# Side-chain swaps in a minibinder against a bacterial (2Fe-2S)-binding protein

The starting design was a 91-residue minibinder that laid its first and third helices against the target, a bacterial (2Fe-2S)-binding protein. All structures and outcomes described here were computed, and none was confirmed by experiment.

Target sequence: MKNEIRFSLNGKEETLPGDPRRRLIDVLREDFGLTSIKEGCGEGECGACSILVDGRVIDSCILPAGAVEDRTVETLESIRETERGEKIVQALTRGGGVQCGFCIPGMAVSIESLLRTNPRPDEHAIREGISGNLCRCTGYQQIVEGVAAIEHVEGDNS

Starting binder sequence: PNYREFKRRMLNLPVAMYETHMEALERGYSKPKPKEFAEKFRDEVLALGEMAKNDPYLKKSARNALEYMLDFVGLGDNEIARDLLKEAGLI

Modelled complex:
């Protein structure tokens, strides 16, 4: 018996609208208006559709929406409301790492996930944390330098 | 690798795993039976692994999606299911 599918979305309890076999990105963008989520390749290669599900970076373009049942979904819309999230976005834009804004949301999500467990990452950890996010507007070195400059982020998120 | 075909399979396989989980719940089980689940999806998982073998981004994409779905259906720690991902070169 299939009844309502409940999940947490950006800190609010929500019910999944429509057919749970729809792509998660389509539900999040179209039904919830969460347009920070971008679709680049549509096949999980570029990471533009990255979101957090229970703190883990997930490509929303390749999951059925119903698979979020009883889980916590976070997108850039809520992440950027935090002091850390805002610093991440600023680091990505201020360091010249991203010009068109297309890859910022996915990278910011990945960096937030990284900083939750590793608040002072070295360069290798940063590169590993964003390895699933392609950016064709600039080189990764500028992104790595921008993230490293956030080293004062207070990591009492436990 | 044929990126269009990979994309098609990556859209279909997680949905099929979701449906298999729902069928198990409908029949009164808490999760799919591991051997039956692995046998049902073996060819598709191996095909994804083969298509992604020389592309670390596709490999990571397939691994993340399939590990997520294994966890969702209750088989995330199951050795038979994880051995299939290992055989495919995804973990």
């Amino acid at each position: 018996m299939k009844n309502e599918i409940r999940f947490s979305l950006n800190g609010k309890e929500e019910t999944l609208p429509g057919d749970p076999r729809r792509r998660l990105i389509d539900v999040l963008r179209e039904d919830f208006g969460l347009t920070s989520i971008k679709e680049g390749c549509g096949e999980g290669e570029c990471g533009a559709c990255s979101i957090l599900v229970d703190g883990r970076v997930i490509d929303s373009c390749i999951l059925p929406a119903g698979a979020v049942e009883d889980r916590t979904v976070e997108t850039l819309e809520s992440i950027r409301e935090t002091e850390r999230g805002e610093k991440i976005v600023q680091a990505l834009t201020r360091g010249g790492g991203v010009q068109c804004g297309f890859c910022i949301p996915g990278m910011a999500v990945s960096i937030e996930s990284l900083l939750r467990t590793n608040p002072r990452p070295d360069e290798h950890a940063i590169r590993e944390g964003i390895s699933g996010n392609l950016c064709r507007c600039t080189g990764y070195q500028q992104i790595v330098e921008g993230v490293a400059a956030i080293e004062h982020v207070e990591g009492d998120n436990s | 690798p044929n990126y269009r075909e990979f994309k098609r399979r990556m859209l279909n396989l997680p949905v099929a795993m979701y449906e298999t989980h729902m069928e198990a719940l409908e029949r009164g089980y808490s999760k799919p039976k591991p051997k039956e689940f692995a046998e049902k999806f073996r060819d598709e998982v191996l095909a994804l692994g083969e298509m992604a073998k020389n592309d670390p981004y596709l490999k990571k994409s397939a691994r993340n999606a399939l590990e997520y779905m294994l966890d969702f259906v209750g088989l995330g720690d199951n050795e038979i299911a994880r051995d299939l991902l290992k055989e495919a070169g995804l973990i």

On binder helix 1, M10 rested on target I62, Y18 lay across target P20, P64 and G66, and E19 paired with target R21. On helix 3, Y68, M69 and F72 gathered around target A67. Each variant was made from, and compared with, the best design at that point, called the baseline.

## The two contact helices and their surroundings

L11->V + E19->N replaced a leucine that grazed target R23 and C61 and the glutamate salt-bridged to target R21. Predicted binding was essentially unchanged, and the baseline stayed. V11 met target I62, while N19 hydrogen-bonded to R21, perhaps making up for the lost charge pair.

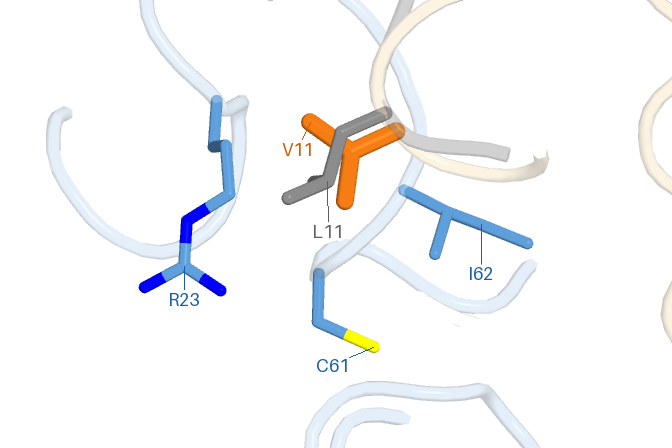
L11->V beside target R23, C61 and I62, with the old side chain gray, the new one orange and target residues blue. Only one of the repeated predictions is pictured each time, with dashes for its possible hydrogen bonds; only those that persist from model to model count as bonds in the text.

Y18->H + K60->Q exchanged the ring on target P20, P64 and G66 and a lysine hydrogen-bonded to target S131. Predicted affinity fell sharply. No reliable pose emerged, but the smaller, more polar histidine may have covered the prolines poorly.

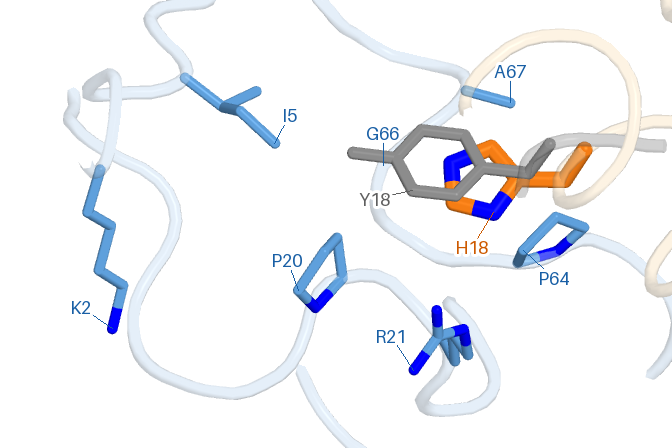
Y18->H with target P20, R21, P64, G66 and A67.

Y68->M replaced a tyrosine that lay against target V53, I58, L63, A67 and R71 and hydrogen-bonded to the A67 backbone. The variant was predicted to bind far worse. Methionine kept most of these neighbours but lost both interactions with A67, suggesting that hydrophobic bulk alone was insufficient.

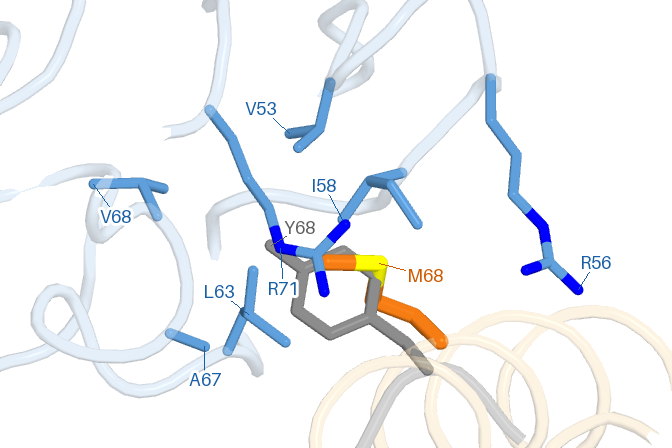
Y68->M among target V53, I58, L63, A67 and R71.

K35->E reversed a charge on helix 2, at a site with no lasting target contact. The swap was predicted to be harmless but was not kept. Glutamate also stayed clear of the target, which probably explains the tolerance.

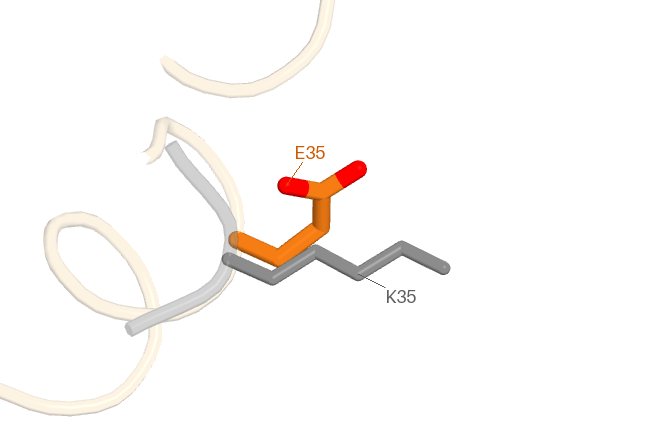
K35->E, with no target residue near enough to be drawn.

Y68->I + F72->W altered the tyrosine bonded to the target A67 backbone and the phenylalanine resting on that alanine. Predicted binding was reduced. I68 lost the bond and its contact with target L63, whereas W72 covered target G66 and A67 and hydrogen-bonded to E69. Binder Y18 also came away from target P64 and G66. Either swap could have been responsible.

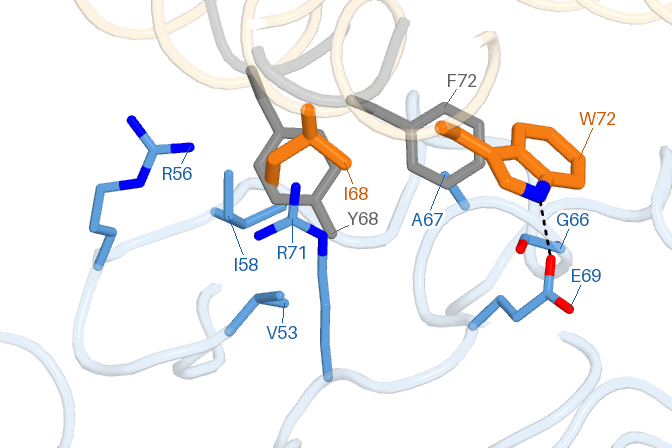
Y68->I + F72->W near target V53, I58, G66, A67, E69 and R71.

Y3->I + Y18->N removed one tyrosine that brushed target E43 and E45 and another that covered target P20, P64 and G66. The pair was predicted to be very harmful, and the binder could not be placed with confidence. As with Y18->H, losing the tyrosine over the prolines was a plausible cause, although neither variant isolated it.

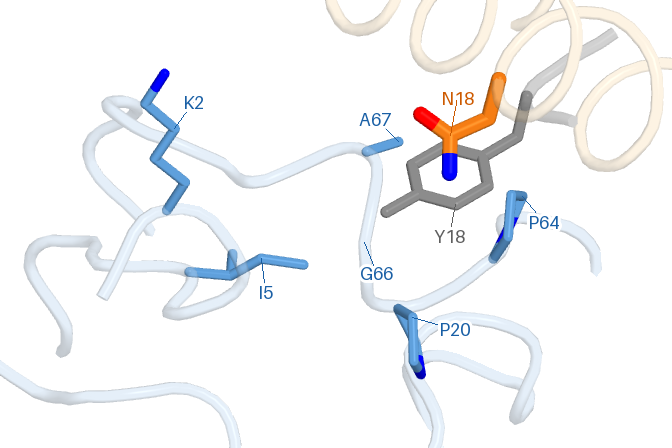
Y18->N with target P20, P64, G66 and A67.

## The patch around target A67 and its polar rim

F72->S took away the ring that rested on target A67. Predicted affinity fell. Serine only skimmed target A67 and R71, and binder D71 lost its salt bridge to R71. The small polar side chain probably left the alanine poorly covered.

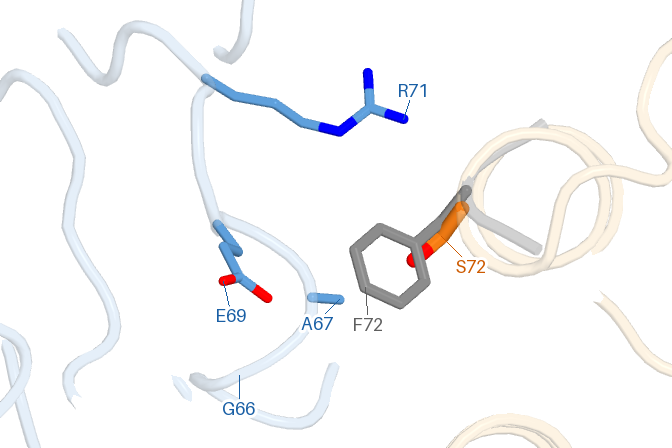
F72->S beside target G66, A67, E69 and R71.

Y68->Q put an amide in place of the ring among target V53, I58, L63 and A67. This variant was predicted to bind worse. Glutamine kept contact with I58 but hydrogen-bonded to the side chain and backbone of target D59, and the binder shifted. The new bonds apparently did not repay the lost packing and the bond to A67.

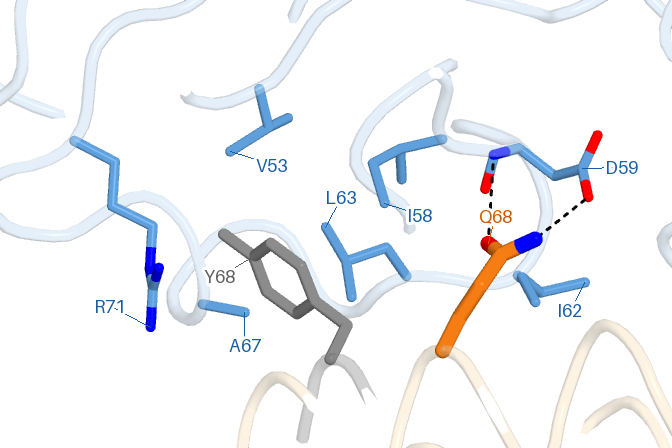
Y68->Q with target V53, I58, D59, L63 and A67.

M22->L + K60->E changed a methionine with no regular target partner and the lysine bonded to target S131. Predicted affinity held about level, leaving the baseline in place. Neither new residue engaged the target steadily. The S131 bond therefore seemed dispensable, which pointed to Y18 as the likelier source of the loss with Y18->H + K60->Q.

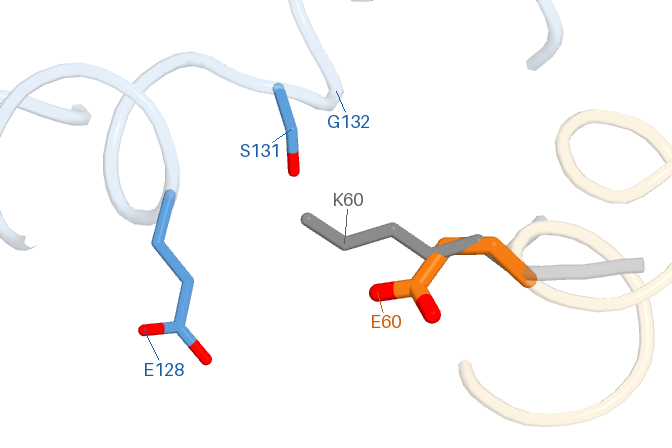
K60->E near target E128, S131 and G132.

F72->E introduced a charge where the ring had covered target A67. Predicted binding was greatly reduced, and no dependable pose was found. A carboxylate would probably be costly to bury against alanine, particularly near the acidic target E69.

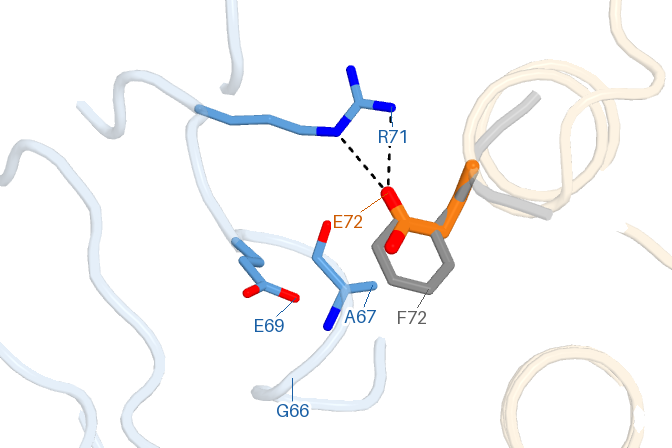
F72->E with target G66, A67, E69 and R71.

E67->D shortened an acidic side chain that only just reached target R56. Predicted binding barely moved, and the swap was not adopted. Aspartate formed a salt bridge with R56, but such pairs often add little where water competes for both charges.

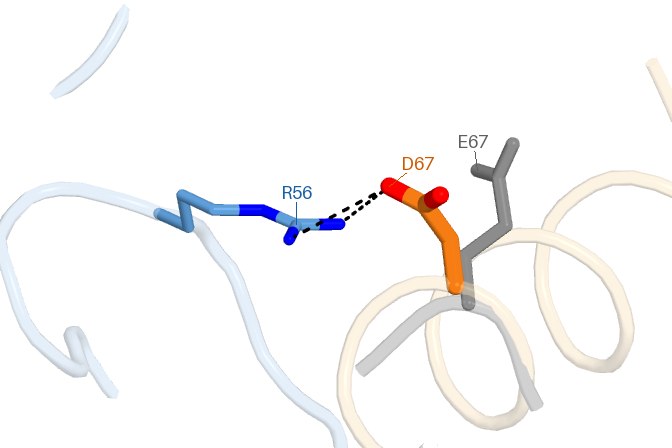
E67->D next to target R56.

E19->D + F72->E shortened the partner of target R21 and replaced the ring on target A67. The variant was predicted to bind much worse. D19 preserved its salt bridge, while E72 touched A67 and paired with target R71, which lost its bridge to binder D71. Given its effect alone, F72->E was the likely cause.

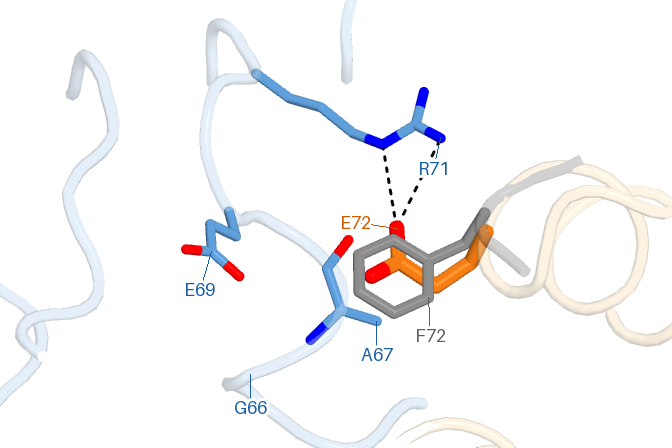
F72->E in the double variant, beside target A67, E69 and R71.

M22->Y + F72->L enlarged a residue lacking steady target contact and made the side chain on target A67 aliphatic. Predicted affinity dropped steeply. Y22 grazed target K2 and L72 still met A67, but binder A65 and M69 lost contact with target I62 and P64, respectively. Leucine may have seated helix 3 less well than a flat ring, though a cost from Y22 could not be excluded.

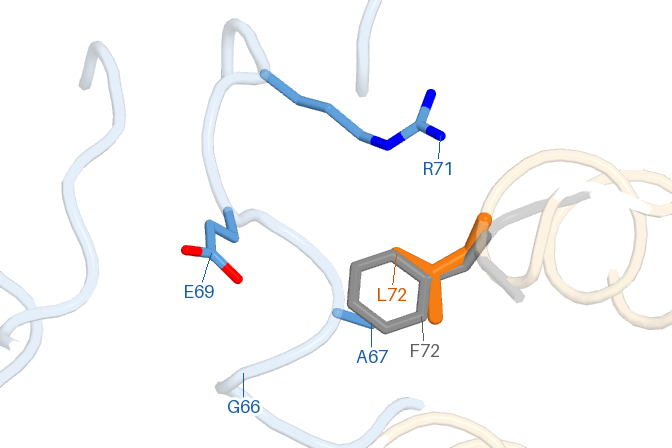
F72->L beside target G66, A67, E69 and R71.

## The surface around target I62, L63 and P64

L11->F + H21->Y replaced the leucine that lightly touched target R23 and C61 and a histidine with no stable target contact. Predicted binding was improved, and this variant became the baseline. F11 pressed against target R23, I62, L63 and P64, and binder K7 left target G42 and E43 for a salt bridge with D59. Because Y21 made no steady contact, fuller packing by F11 was the likelier explanation, although the swaps were not tested separately.

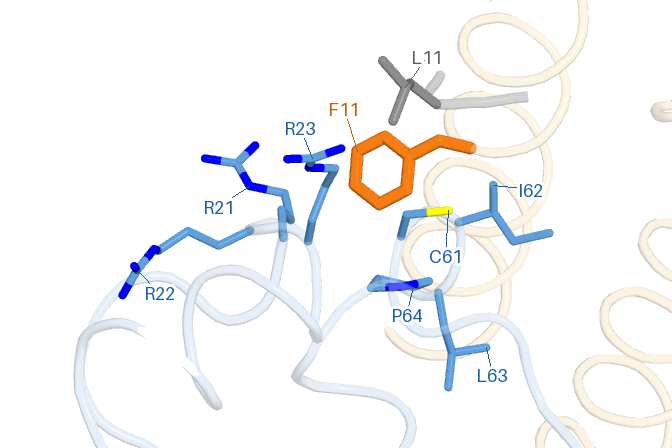
L11->F among target R23, C61, I62, L63 and P64.

P14->R placed a long, charged side chain where proline had rested on target P64. The swap was predicted to be severely harmful. There was no trustworthy pose to inspect, but arginine may have been too large for the space.

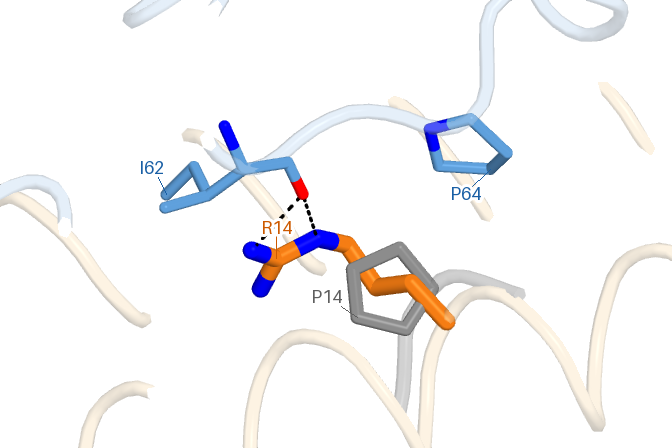
P14->R near target I62 and P64.

P14->N replaced the same proline on target P64 with a short amide. Predicted affinity rose, and the swap joined the baseline. N14 retained the P64 contact and hydrogen-bonded to the backbone of target I62, while binder Y3 settled against target C41 and L134. Asparagine probably suited the site by supplying, in a compact side chain, a hydrogen-bond donor that proline lacks.

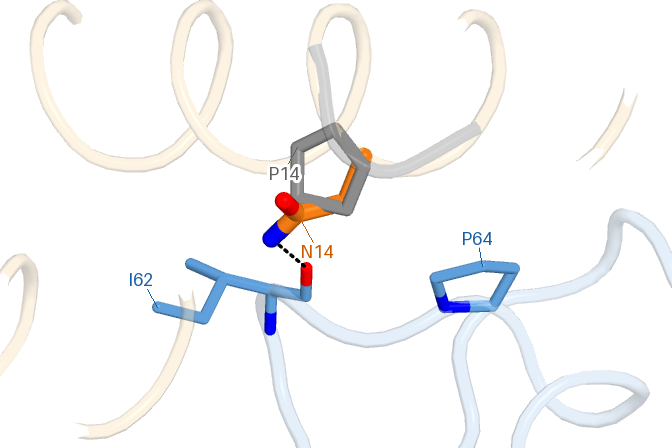
P14->N near target I62 and P64.

N14->S + E19->I changed the residue bonded to the target I62 backbone and the glutamate paired with target R21. The variant was predicted to bind about as well as the baseline and was not carried forward. Serine kept both the bond and the contact with target P64, and isoleucine lay against R21, again suggesting that the salt bridge mattered little.

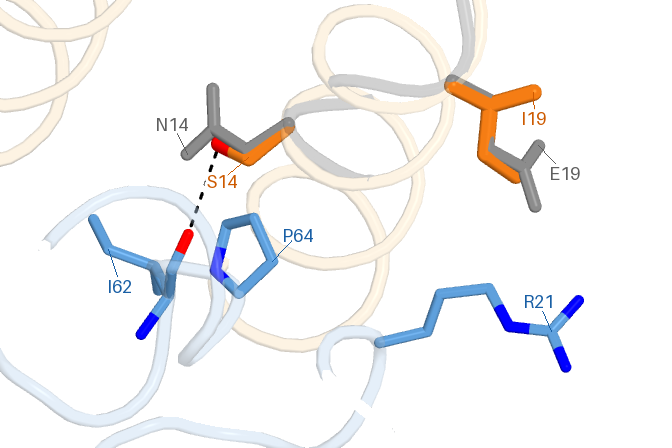
N14->S + E19->I with target R21, I62 and P64.

Y68->K replaced the tyrosine that now touched target V53, R56, I58, L63 and A67 and still bonded to the A67 backbone. A large fall in predicted affinity followed. Lysine kept only I58 from that group and hydrogen-bonded to the backbone of target V57, and the binder moved. Its charge probably suited this largely nonpolar patch poorly, and like every other replacement at this position it lost the bond to A67.

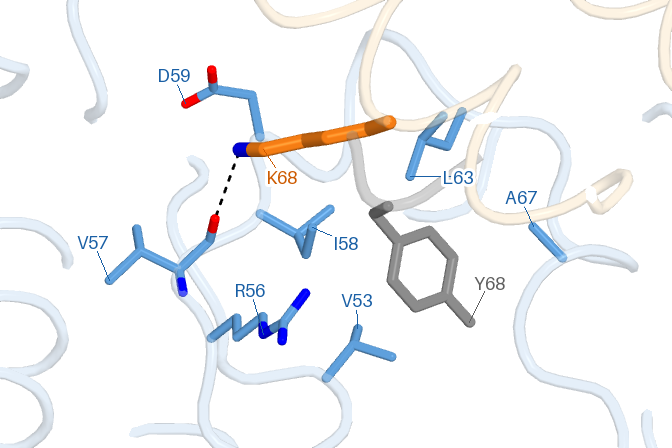
Y68->K among target V53, R56, V57, I58, L63 and A67.

## The whole interface

The best design carried L11->F + P14->N + H21->Y. It was predicted to bind far better than the starting design, with a confidently modelled interface.

Final binder sequence: PNYREFKRRMFNLNVAMYETYMEALERGYSKPKPKEFAEKFRDEVLALGEMAKNDPYLKKSARNALEYMLDFVGLGDNEIARDLLKEAGLI

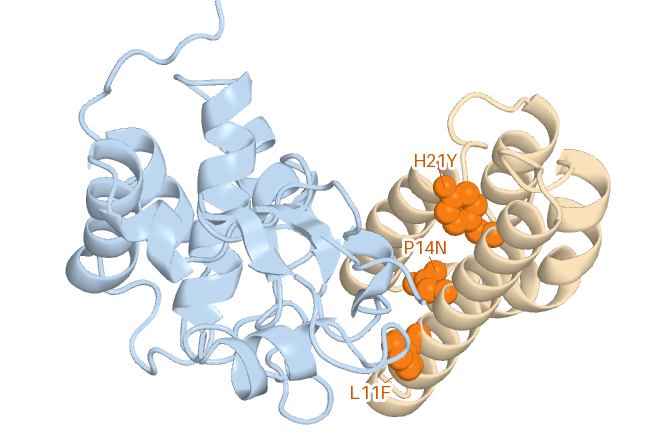
The final complex, with the target pale blue, the binder pale orange and the side chains that differ from the start as orange spheres.

The predictions favored a binder that covered the target stretch from I62 to A67 with aromatic side chains and hydrogen-bonded to its backbone at both ends. On helix 3, this meant tyrosine at 68, for nonpolar packing and the A67 bond, and phenylalanine at 72. On helix 1, it meant a small hydrogen-bonding residue at 14, such as asparagine or serine, and probably phenylalanine at 11 and tyrosine at 18, though those two were changed only in paired swaps.

Binder positions 19, 35, 60 and 67 tolerated the swaps tried, and salt bridges to target R21 or R56 made little predicted difference. The predictions argued against arginine at 14, against charged, small polar or aliphatic replacements at 68 and 72, and, less directly, against smaller polar residues at 18.